# Tuning a minibinder against an HxlR-type helix-turn-helix protein

Target, an HTH hxlR-type domain-containing protein from Actinomycetota: MLLGTLSAGAAGFAELGRGAHGISDSVLAERLVELQGAGLITRHVAPGPPVTVTYGLSEAGAALVPVLQQLGAWASAHLGERAK

Starting minibinder, 93 residues: SAKKIIKKLKKAKGDALKYFDLLIELAKEAKETDDDEEYNYAAGQLFEFALKAIKDPDFIKNVDKSKDKKKIRKHAYKLQDEMEDLIIRIAKQ

Predicted structure:
């Protein structure tokens, strides 16, 4: 869950790709555009060299994460870790 | 159809593994439709059923008694990911 990854802190594309199992770079890029368009994340460009791009949660995105994480938190508390 | 799966969810209160299976099936069925209104309805029902179940003491008791806890855990995490996908598509409308 990309929003869940960003709740731990702002991240670059490569960092998000490492945290997202089974997602290609093209699918990751598309989802980031969609989430930004929905107002759930922000994209920040820091001038270089090198130019860096990071993504962070918007206020709306930060409010949504606890709702989406209820299932995982419940599973962790009652059924164990997601390790498998 | 999504409506058929929703009817099955209303009847599956006593079987936690079947309940999560139906929620995942509902997510898959919702992804098959081209109609935004049908999609939004199915997504809303999925969220309502899922989030209410994990707060329901009777549902939690059924999970605690289940022999399939590892499978239920896997489904719960998969459903969390499916919920993100549902929100992404709604945002694109």
């Amino acid at each position: 869950m990309l929003l869940g990854t960003l709740s731990a802190g702002a991240a670059g594309f490569a960092e998000l790709g490492r945290g997202a199992h089974g997602i290609s770079d093209s699918v990751l890029a598309e989802r980031l555009v969609e989430l930004q368009g929905a107002g759930l994340i922000t994209r920040h460009v820091a001038p270089g060299p090198p130019v860096t791009v990071t993504y962070g949660l918007s206020e709306a995105g930060a409010a949504l994460v606890p709702v989406l994480q209820q299932l995982g938190a419940w599973a962790s508390a009652h059924l164990g870790e997601r390790a498998k | 159809s999504a409506k058929k799966i929703i009817k099955k969810l209303k009847k599956a209160k006593g079987d936690a593994l079947k309940y999560f299976d139906l929620l995942i099936e509902l997510a898959k069925e919702a992804k098959e439709t081209d109609d935004d209104e049908e999609y939004n309805y199915a997504a809303g029902q999925l969220f309502e059923f899922a989030l209410k179940a994990i707060k329901d003491p009777d549902f939690i008791k059924n999970v605690d008694k289940s022999k399939d806890k590892k499978k239920i855990r896997k489904h719960a995490y998969k459903l969390q990911d499916e919920m993100e996908d549902l929100i992404i598509r709604i945002a694109k409308q």

The target site is largely helical and rich in nonpolar side chains, including L2, L3, L35, L64, V67, L68, L71, W74 and L79. Polar residues such as E34, Q70 and H78 sit among them, and loops contribute M1, L40 and G80 through R82.

All structures and binding effects here are computed, so however plausible they look, none has been measured. Each mutant is compared with the working design, meaning the best so far, which at first is a starting binder with no reliable docked pose. Substitutions always refer to the binder, and target residues are labelled as such.

## 1. L79I

L79I is predicted to boost binding. The model now places the binder confidently, with I79 in helix 5 resting against target L71. That is a natural hydrophobic pairing, although it doesn't explain why isoleucine outperforms its isomer leucine. This becomes the working design.

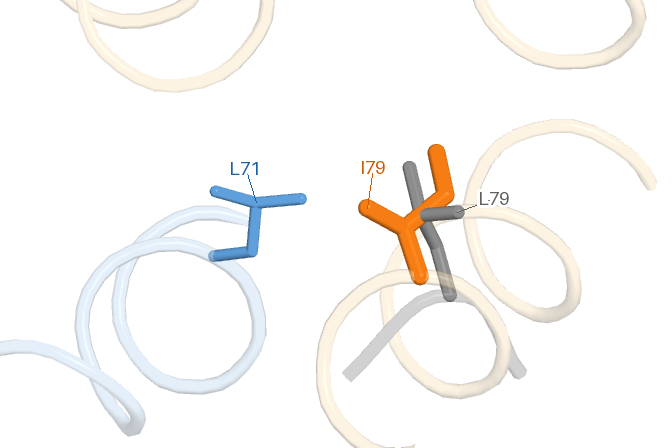
L79I beside target L71, with the old side chain in gray, the new one in orange and target residues in blue. These views use one predicted model apiece and draw its polar contacts as dashes; a bond that most other predictions lack is treated as absent in the text.

## 2. L51R + K55E + E84K

L51R + K55E + E84K is far inferior by the score, and the pose becomes uncertain. In helix 3, L51 had leaned on target Q70, which K55 only grazed. In helix 5, E84 had touched target M1 and L3 and hydrogen-bonded to the backbone of target L2 and L3. Backbone NH groups near a helix start suit a carboxylate and offer lysine little, so E84K is a suspect, though any of the three could be responsible.

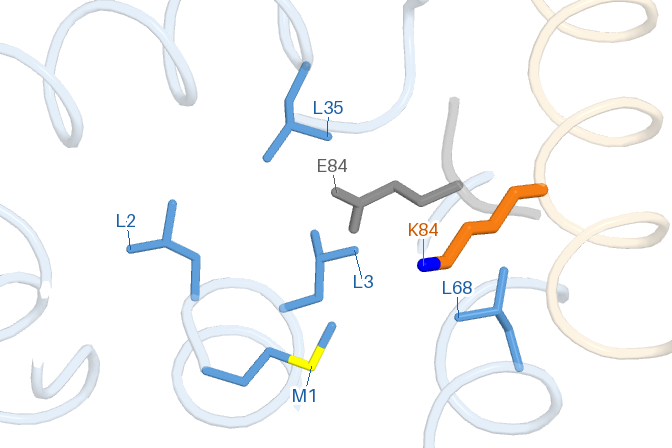
E84K with target M1, L2, L3, L35 and L68.

## 3. R73K + A91F

R73K + A91F is expected to be a stronger binder. Both positions lie in helix 5. Where A91 reached only target A38, phenylalanine also meets target L40 and L64, and neighbouring K92 gains contact with target A38. K73 keeps arginine's contact with target L79 but loses target G80. Better filling of a nonpolar patch is the likelier explanation, though neither substitution is tested alone. Both are kept.

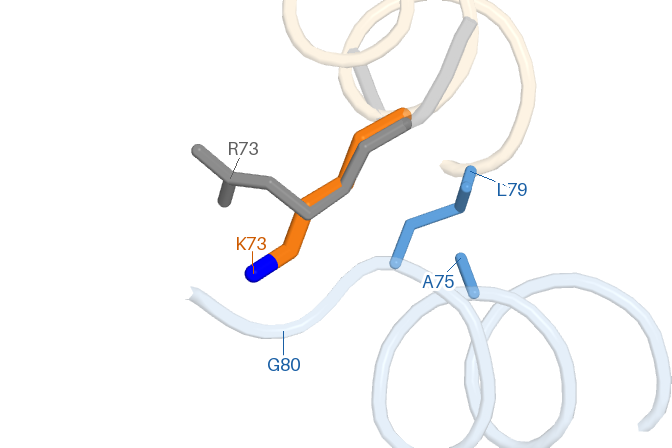
R73K near target A75, L79 and G80.

## 4. K69R + E84A + D85I

Predicted binding diminishes sharply with K69R + E84A + D85I, and no reliable pose remains. K69 had lain against target L79, while E84 and D85 both formed salt bridges with target R31. Alanine and isoleucine can't pair with that arginine, and alanine's side chain can't accept the backbone hydrogen bonds that E84 did. Losing the acids plausibly matters, but K69R may contribute.

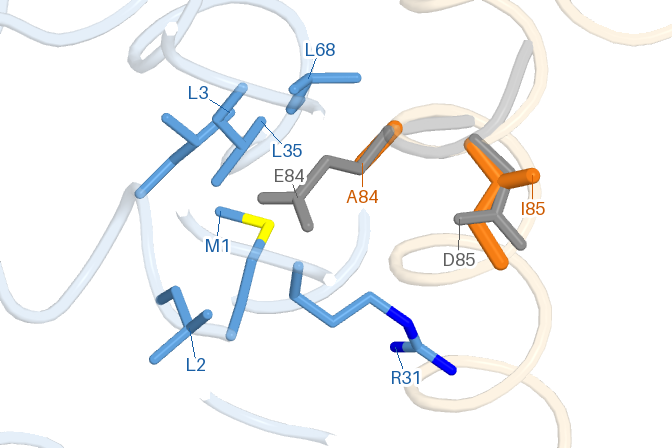
E84A and D85I with target M1, L2, L3, R31, L35 and L68.

## 5. L51F + I72Q

L51F + I72Q is expected to be a much weaker binder. The model can no longer dock it with confidence. L51 had touched target Q70, and I72 in helix 5 had packed against target L79. A polar amide is a poorer partner for leucine than isoleucine is, but this pair alone can't assign blame.

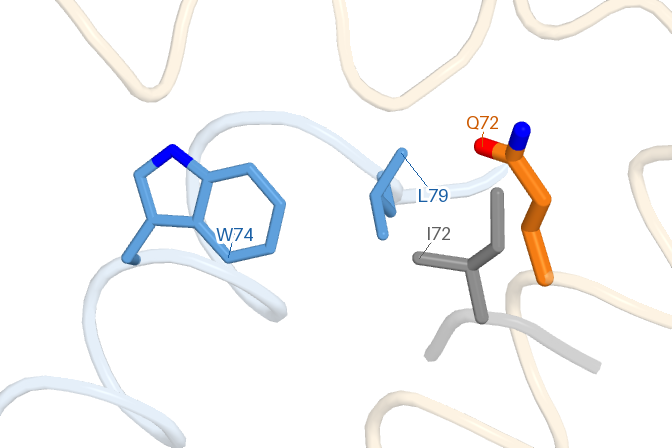
I72Q near target W74 and L79, with the mutant laid onto the earlier design's pose.

## 6. Q80L + I88T

Q80L + I88T leaves predicted binding about level. In helix 5, L80 keeps glutamine's contacts with target M1 and L68 and adds target L71, but gives up a hydrogen bond to the backbone of target G72. Binder Y77 loses its bond to that backbone too. T88, further along the helix, touches target E34 and L35 just as isoleucine did. Gains and losses may cancel, and the working design is unchanged.

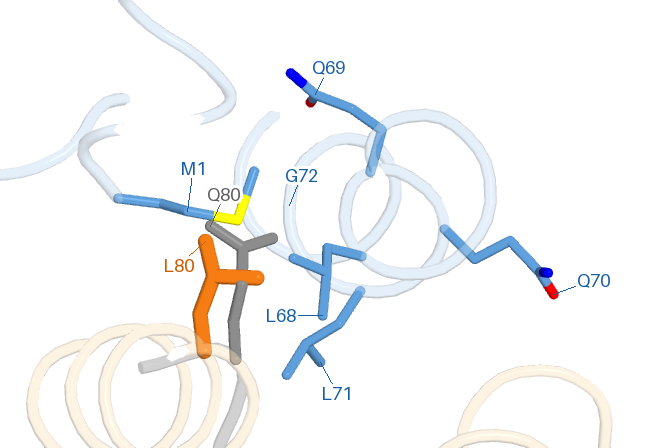
Q80L among target M1 and L68 through G72.

## 7. I72Q + I88T

By the score, I72Q + I88T is far inferior. Q72 still touches target L79, and T88 still touches target E34 and L35. Elsewhere the contacts shift, with binder Y77 leaving target A75 and binder E84 leaving target L35. Since I88T was tolerated in mutant 6, suspicion falls on the polar glutamine.

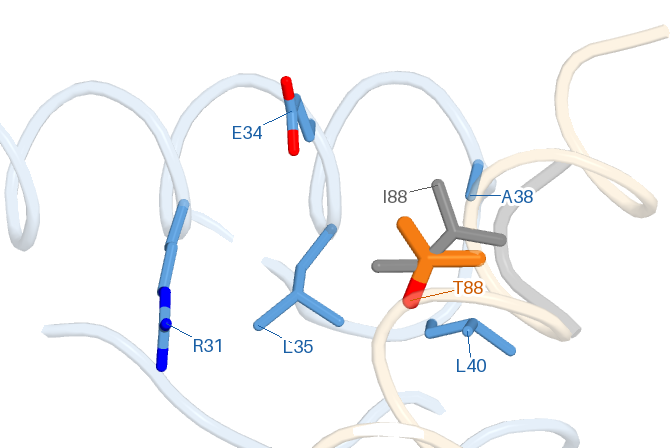
I88T with target R31, E34, L35, A38 and L40.

## 8. I88T

I88T alone makes essentially no difference to predicted binding and isn't kept. Threonine is β-branched like isoleucine and preserves the contacts with target E34 and L35, a partly polar surface that can plausibly accommodate either. This points to I72Q as the cause of mutant 7's drop, and suggests that target L79 prefers a hydrophobic partner at binder position 72.

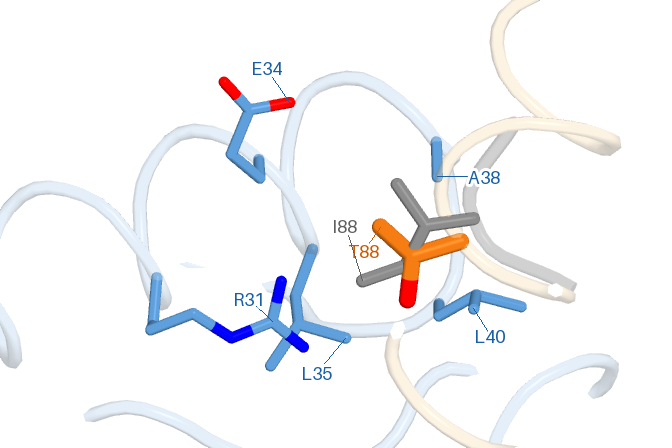
I88T beside target E34 and L35, with R31, A38 and L40 nearby.

## 9. K55Y

K55Y is predicted to diminish binding greatly. The pose becomes unreliable even though K55 only brushed target Q70, so lost contacts don't explain it. A bulky ring may fit badly at this edge of helix 3, or the positive charge may matter. Mutant 2 also removed that charge.

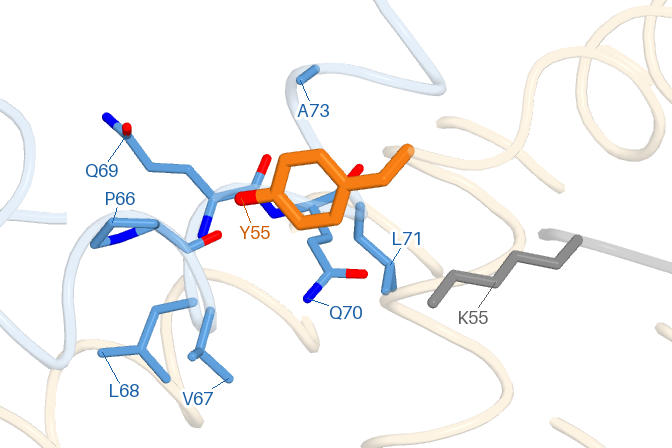
K55Y near target P66 through L71 and A73, with the mutant laid onto the earlier design's pose.

## 10. L51F + I60T + Q80L

L51F + I60T + Q80L is superior by the score. F51 retains target Q70 and extends to target V67. In helix 4, I60 had scarcely reached target W74, whereas threonine hydrogen-bonds to it and rests against target H78. L80 again trades its hydrogen bond for contact with target L71.

Each substitution looks chemically well matched, but their shares can't be separated. All three enter the working design, and the tolerance of F51 here further implicates I72Q in mutant 5.

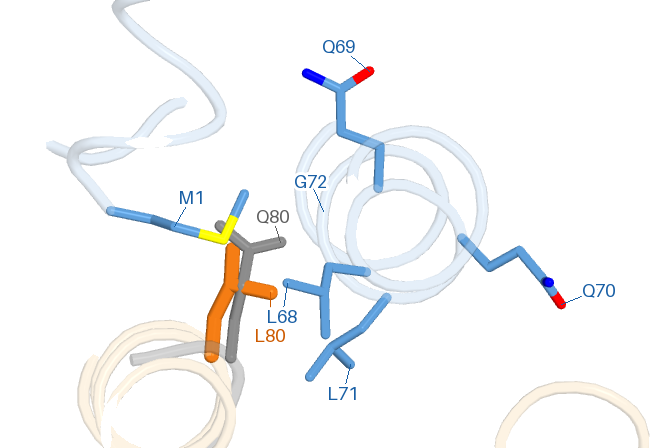
Q80L with target M1, L68, Q69, Q70, L71 and G72.

## 11. F47L + K73Q + K92R

A much weaker binder is expected from F47L + K73Q + K92R. Position 47 in helix 3 loses its faint contact with target L68. Q73 gains hydrogen bonds to the backbone of target L79, G80 and E81, while R92 keeps target G37 and A38 but loses target E34. Binder D81 also loses its bond to the backbone of target M1. No single culprit emerges, and the new hydrogen bonds evidently don't compensate.

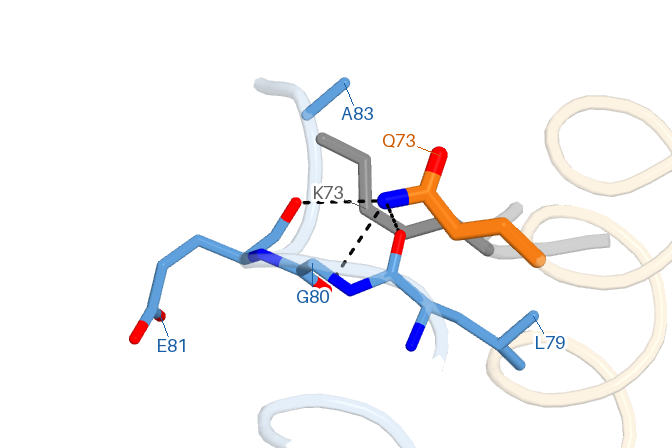
K73Q with target L79, G80, E81 and A83.

## 12. I87A + I88T + K92A

Predicted binding gets a boost from I87A + I88T + K92A. All three shrink side chains near the end of helix 5. A87 keeps target L64 but loses target L68, T88 holds target E34 and L35, and A92 retains only target A38. Binder F91 shifts from target L64 to A60.

The contacts don't readily explain the gain, though smaller residues may let the helix seat more comfortably. I88T was neutral earlier, which hints at the alanines. All three are carried forward.

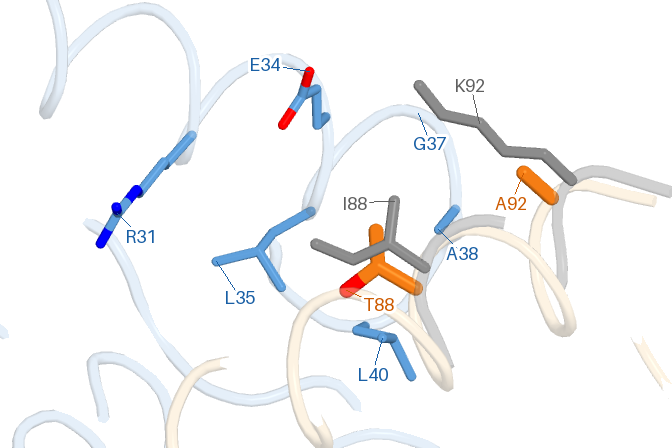
I88T and K92A with target R31, E34, L35, G37, A38 and L40.

## 13. F51L + T88K + A92L

F51L + T88K + A92L is markedly inferior by the score. Going back to leucine at 51 gives up target V67. K88 forms a salt bridge with target E34 but brings its positive charge close to target R31, and L92 adds contact with target G37. Binder D81 and E84 both lose interactions with target M1. Repulsion, crowding and the missing ring could each play a part.

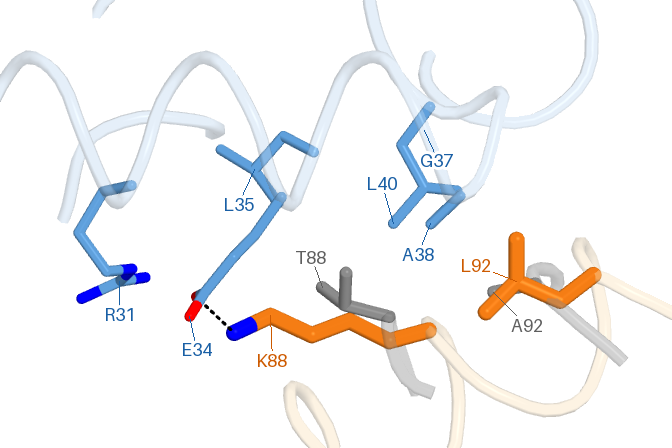
T88K and A92L with target R31, E34, L35, G37, A38 and L40.

## 14. K13M

With K13M, predicted binding diminishes steeply. Neither lysine nor methionine at this loop position makes a lasting target contact. Binder K73 and Y77 lose some interactions around target S76, G80 and E81, so the effect may be indirect, but the contacts reveal no mechanism.

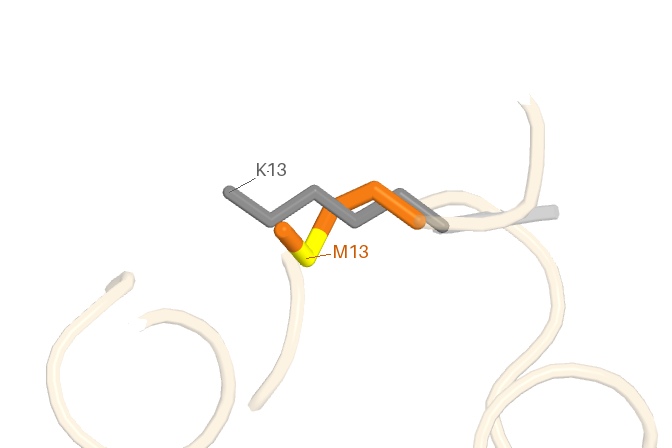
K13M, with no target residue close enough to be drawn.

## 15. Y77M + I79L

Y77M + I79L is expected to be a weaker binder. From helix 5, Y77 had packed against target A75, E81 and R82 and hydrogen-bonded to the backbone of target S76 and G80. Methionine, lacking both ring and hydroxyl, merely skims target G72 and A75. Binder D81 also loses its salt bridge with target R82.

Leucine at 79 still touches target L71, so tyrosine looks like the larger loss. However, I79L undoes mutant 1's gain and may share the blame.

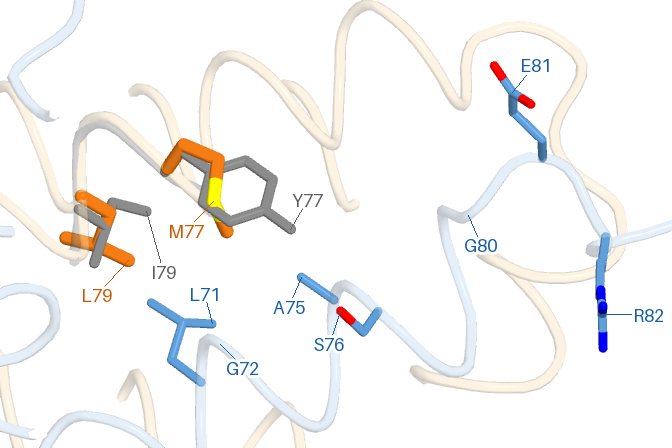
Y77M and I79L with target L71, G72, A75, S76, G80, E81 and R82.

## 16. K69R + E84M

The score rates K69R + E84M far inferior, and the binder has no dependable pose. K69 had touched target L79. Methionine could in principle match E84's packing on target M1, L2 and L3, but not its hydrogen bonds to their backbone. As in mutant 4, the accompanying K69R prevents a clean attribution.

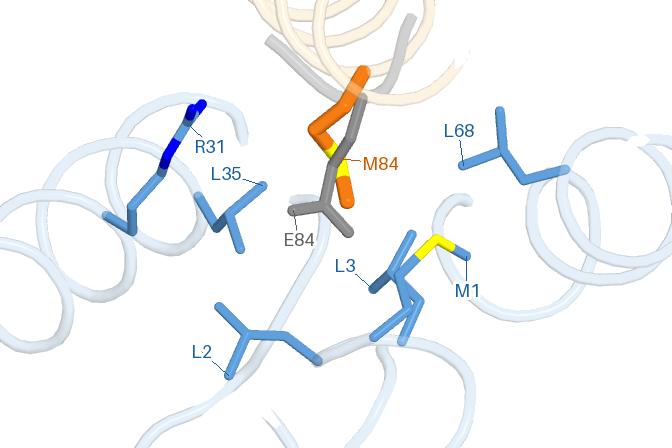
E84M with target M1, L2, L3, R31, L35 and L68.

## 17. T60R + E84Q + F91M

T60R + E84Q + F91M is predicted to diminish binding substantially. R60 keeps target H78 but loses the hydrogen bond to target W74, and nearby binder D64 loses its bond to target H78. Uncharged Q84 bonds to the backbone of target L3 but no longer to that of target L2. M91 keeps target L40 and loses target A60. The drop may reflect these separate losses adding up.

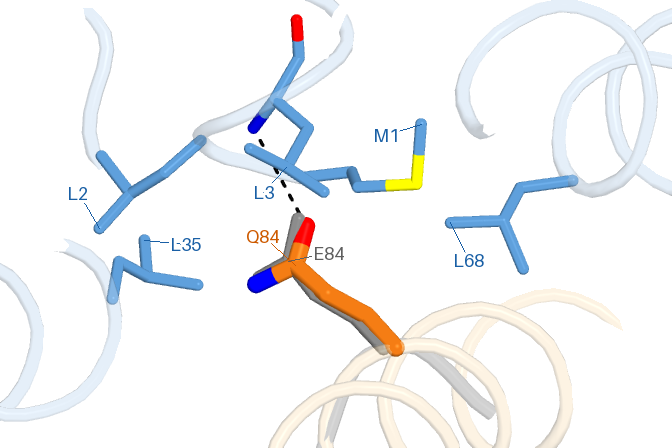
E84Q with target M1, L2, L3, L35 and L68.

## What this target wants from a binder

The best design is mutant 12, which has a confident predicted interface and is far superior to the start by the score. It carries L51F + I60T + R73K + L79I + Q80L + I87A + I88T + A91F + K92A.

Final sequence: SAKKIIKKLKKAKGDALKYFDLLIELAKEAKETDDDEEYNYAAGQLFEFAFKAIKDPDFTKNVDKSKDKKKIKKHAYKILDEMEDLATRIFAQ

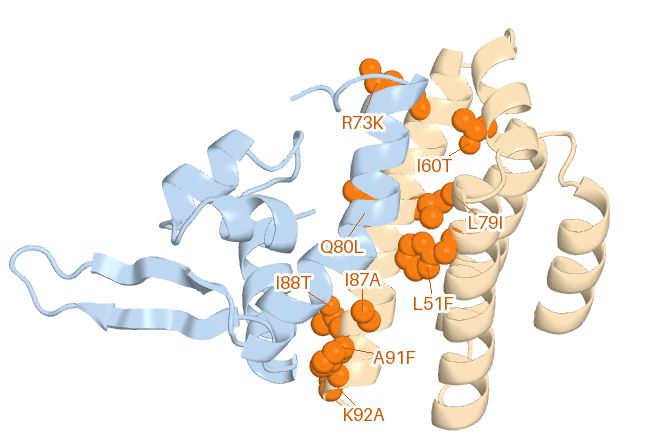
The final complex, with the target in pale blue, the binder in pale orange and side chains that differ from the start as orange spheres.

The predictions favor a hydrophobic core led by binder helix 5. I79, L80 and M83 cover target L71, with the latter two also reaching target L68, and I72 meets target L79. Aromatics flank this core, with F51 on target V67 and F91 on target L40 and A60. Binder F20, I54, F59 and V63 gather around target W74.

They also favor specific polar partners. Glutamate at 84 bonds to the backbone of target L2 and L3, and every mutant replacing it fares far worse, though always alongside other substitutions. Tyrosine at 77 engages the backbone of target S76 and G80, D81 pairs with target M1 and R82, and T60 and D64 bond to target W74 and H78 respectively. Small residues suit 87 and 92, while 88 accepts threonine or isoleucine.

The clearest things to avoid in these predictions are glutamine at 72, tyrosine at 55 and methionine at 13, the last two for reasons the contacts leave open. Lysine at 88, close to target R31, and arginine at 69 also deserve caution, although neither is tested alone.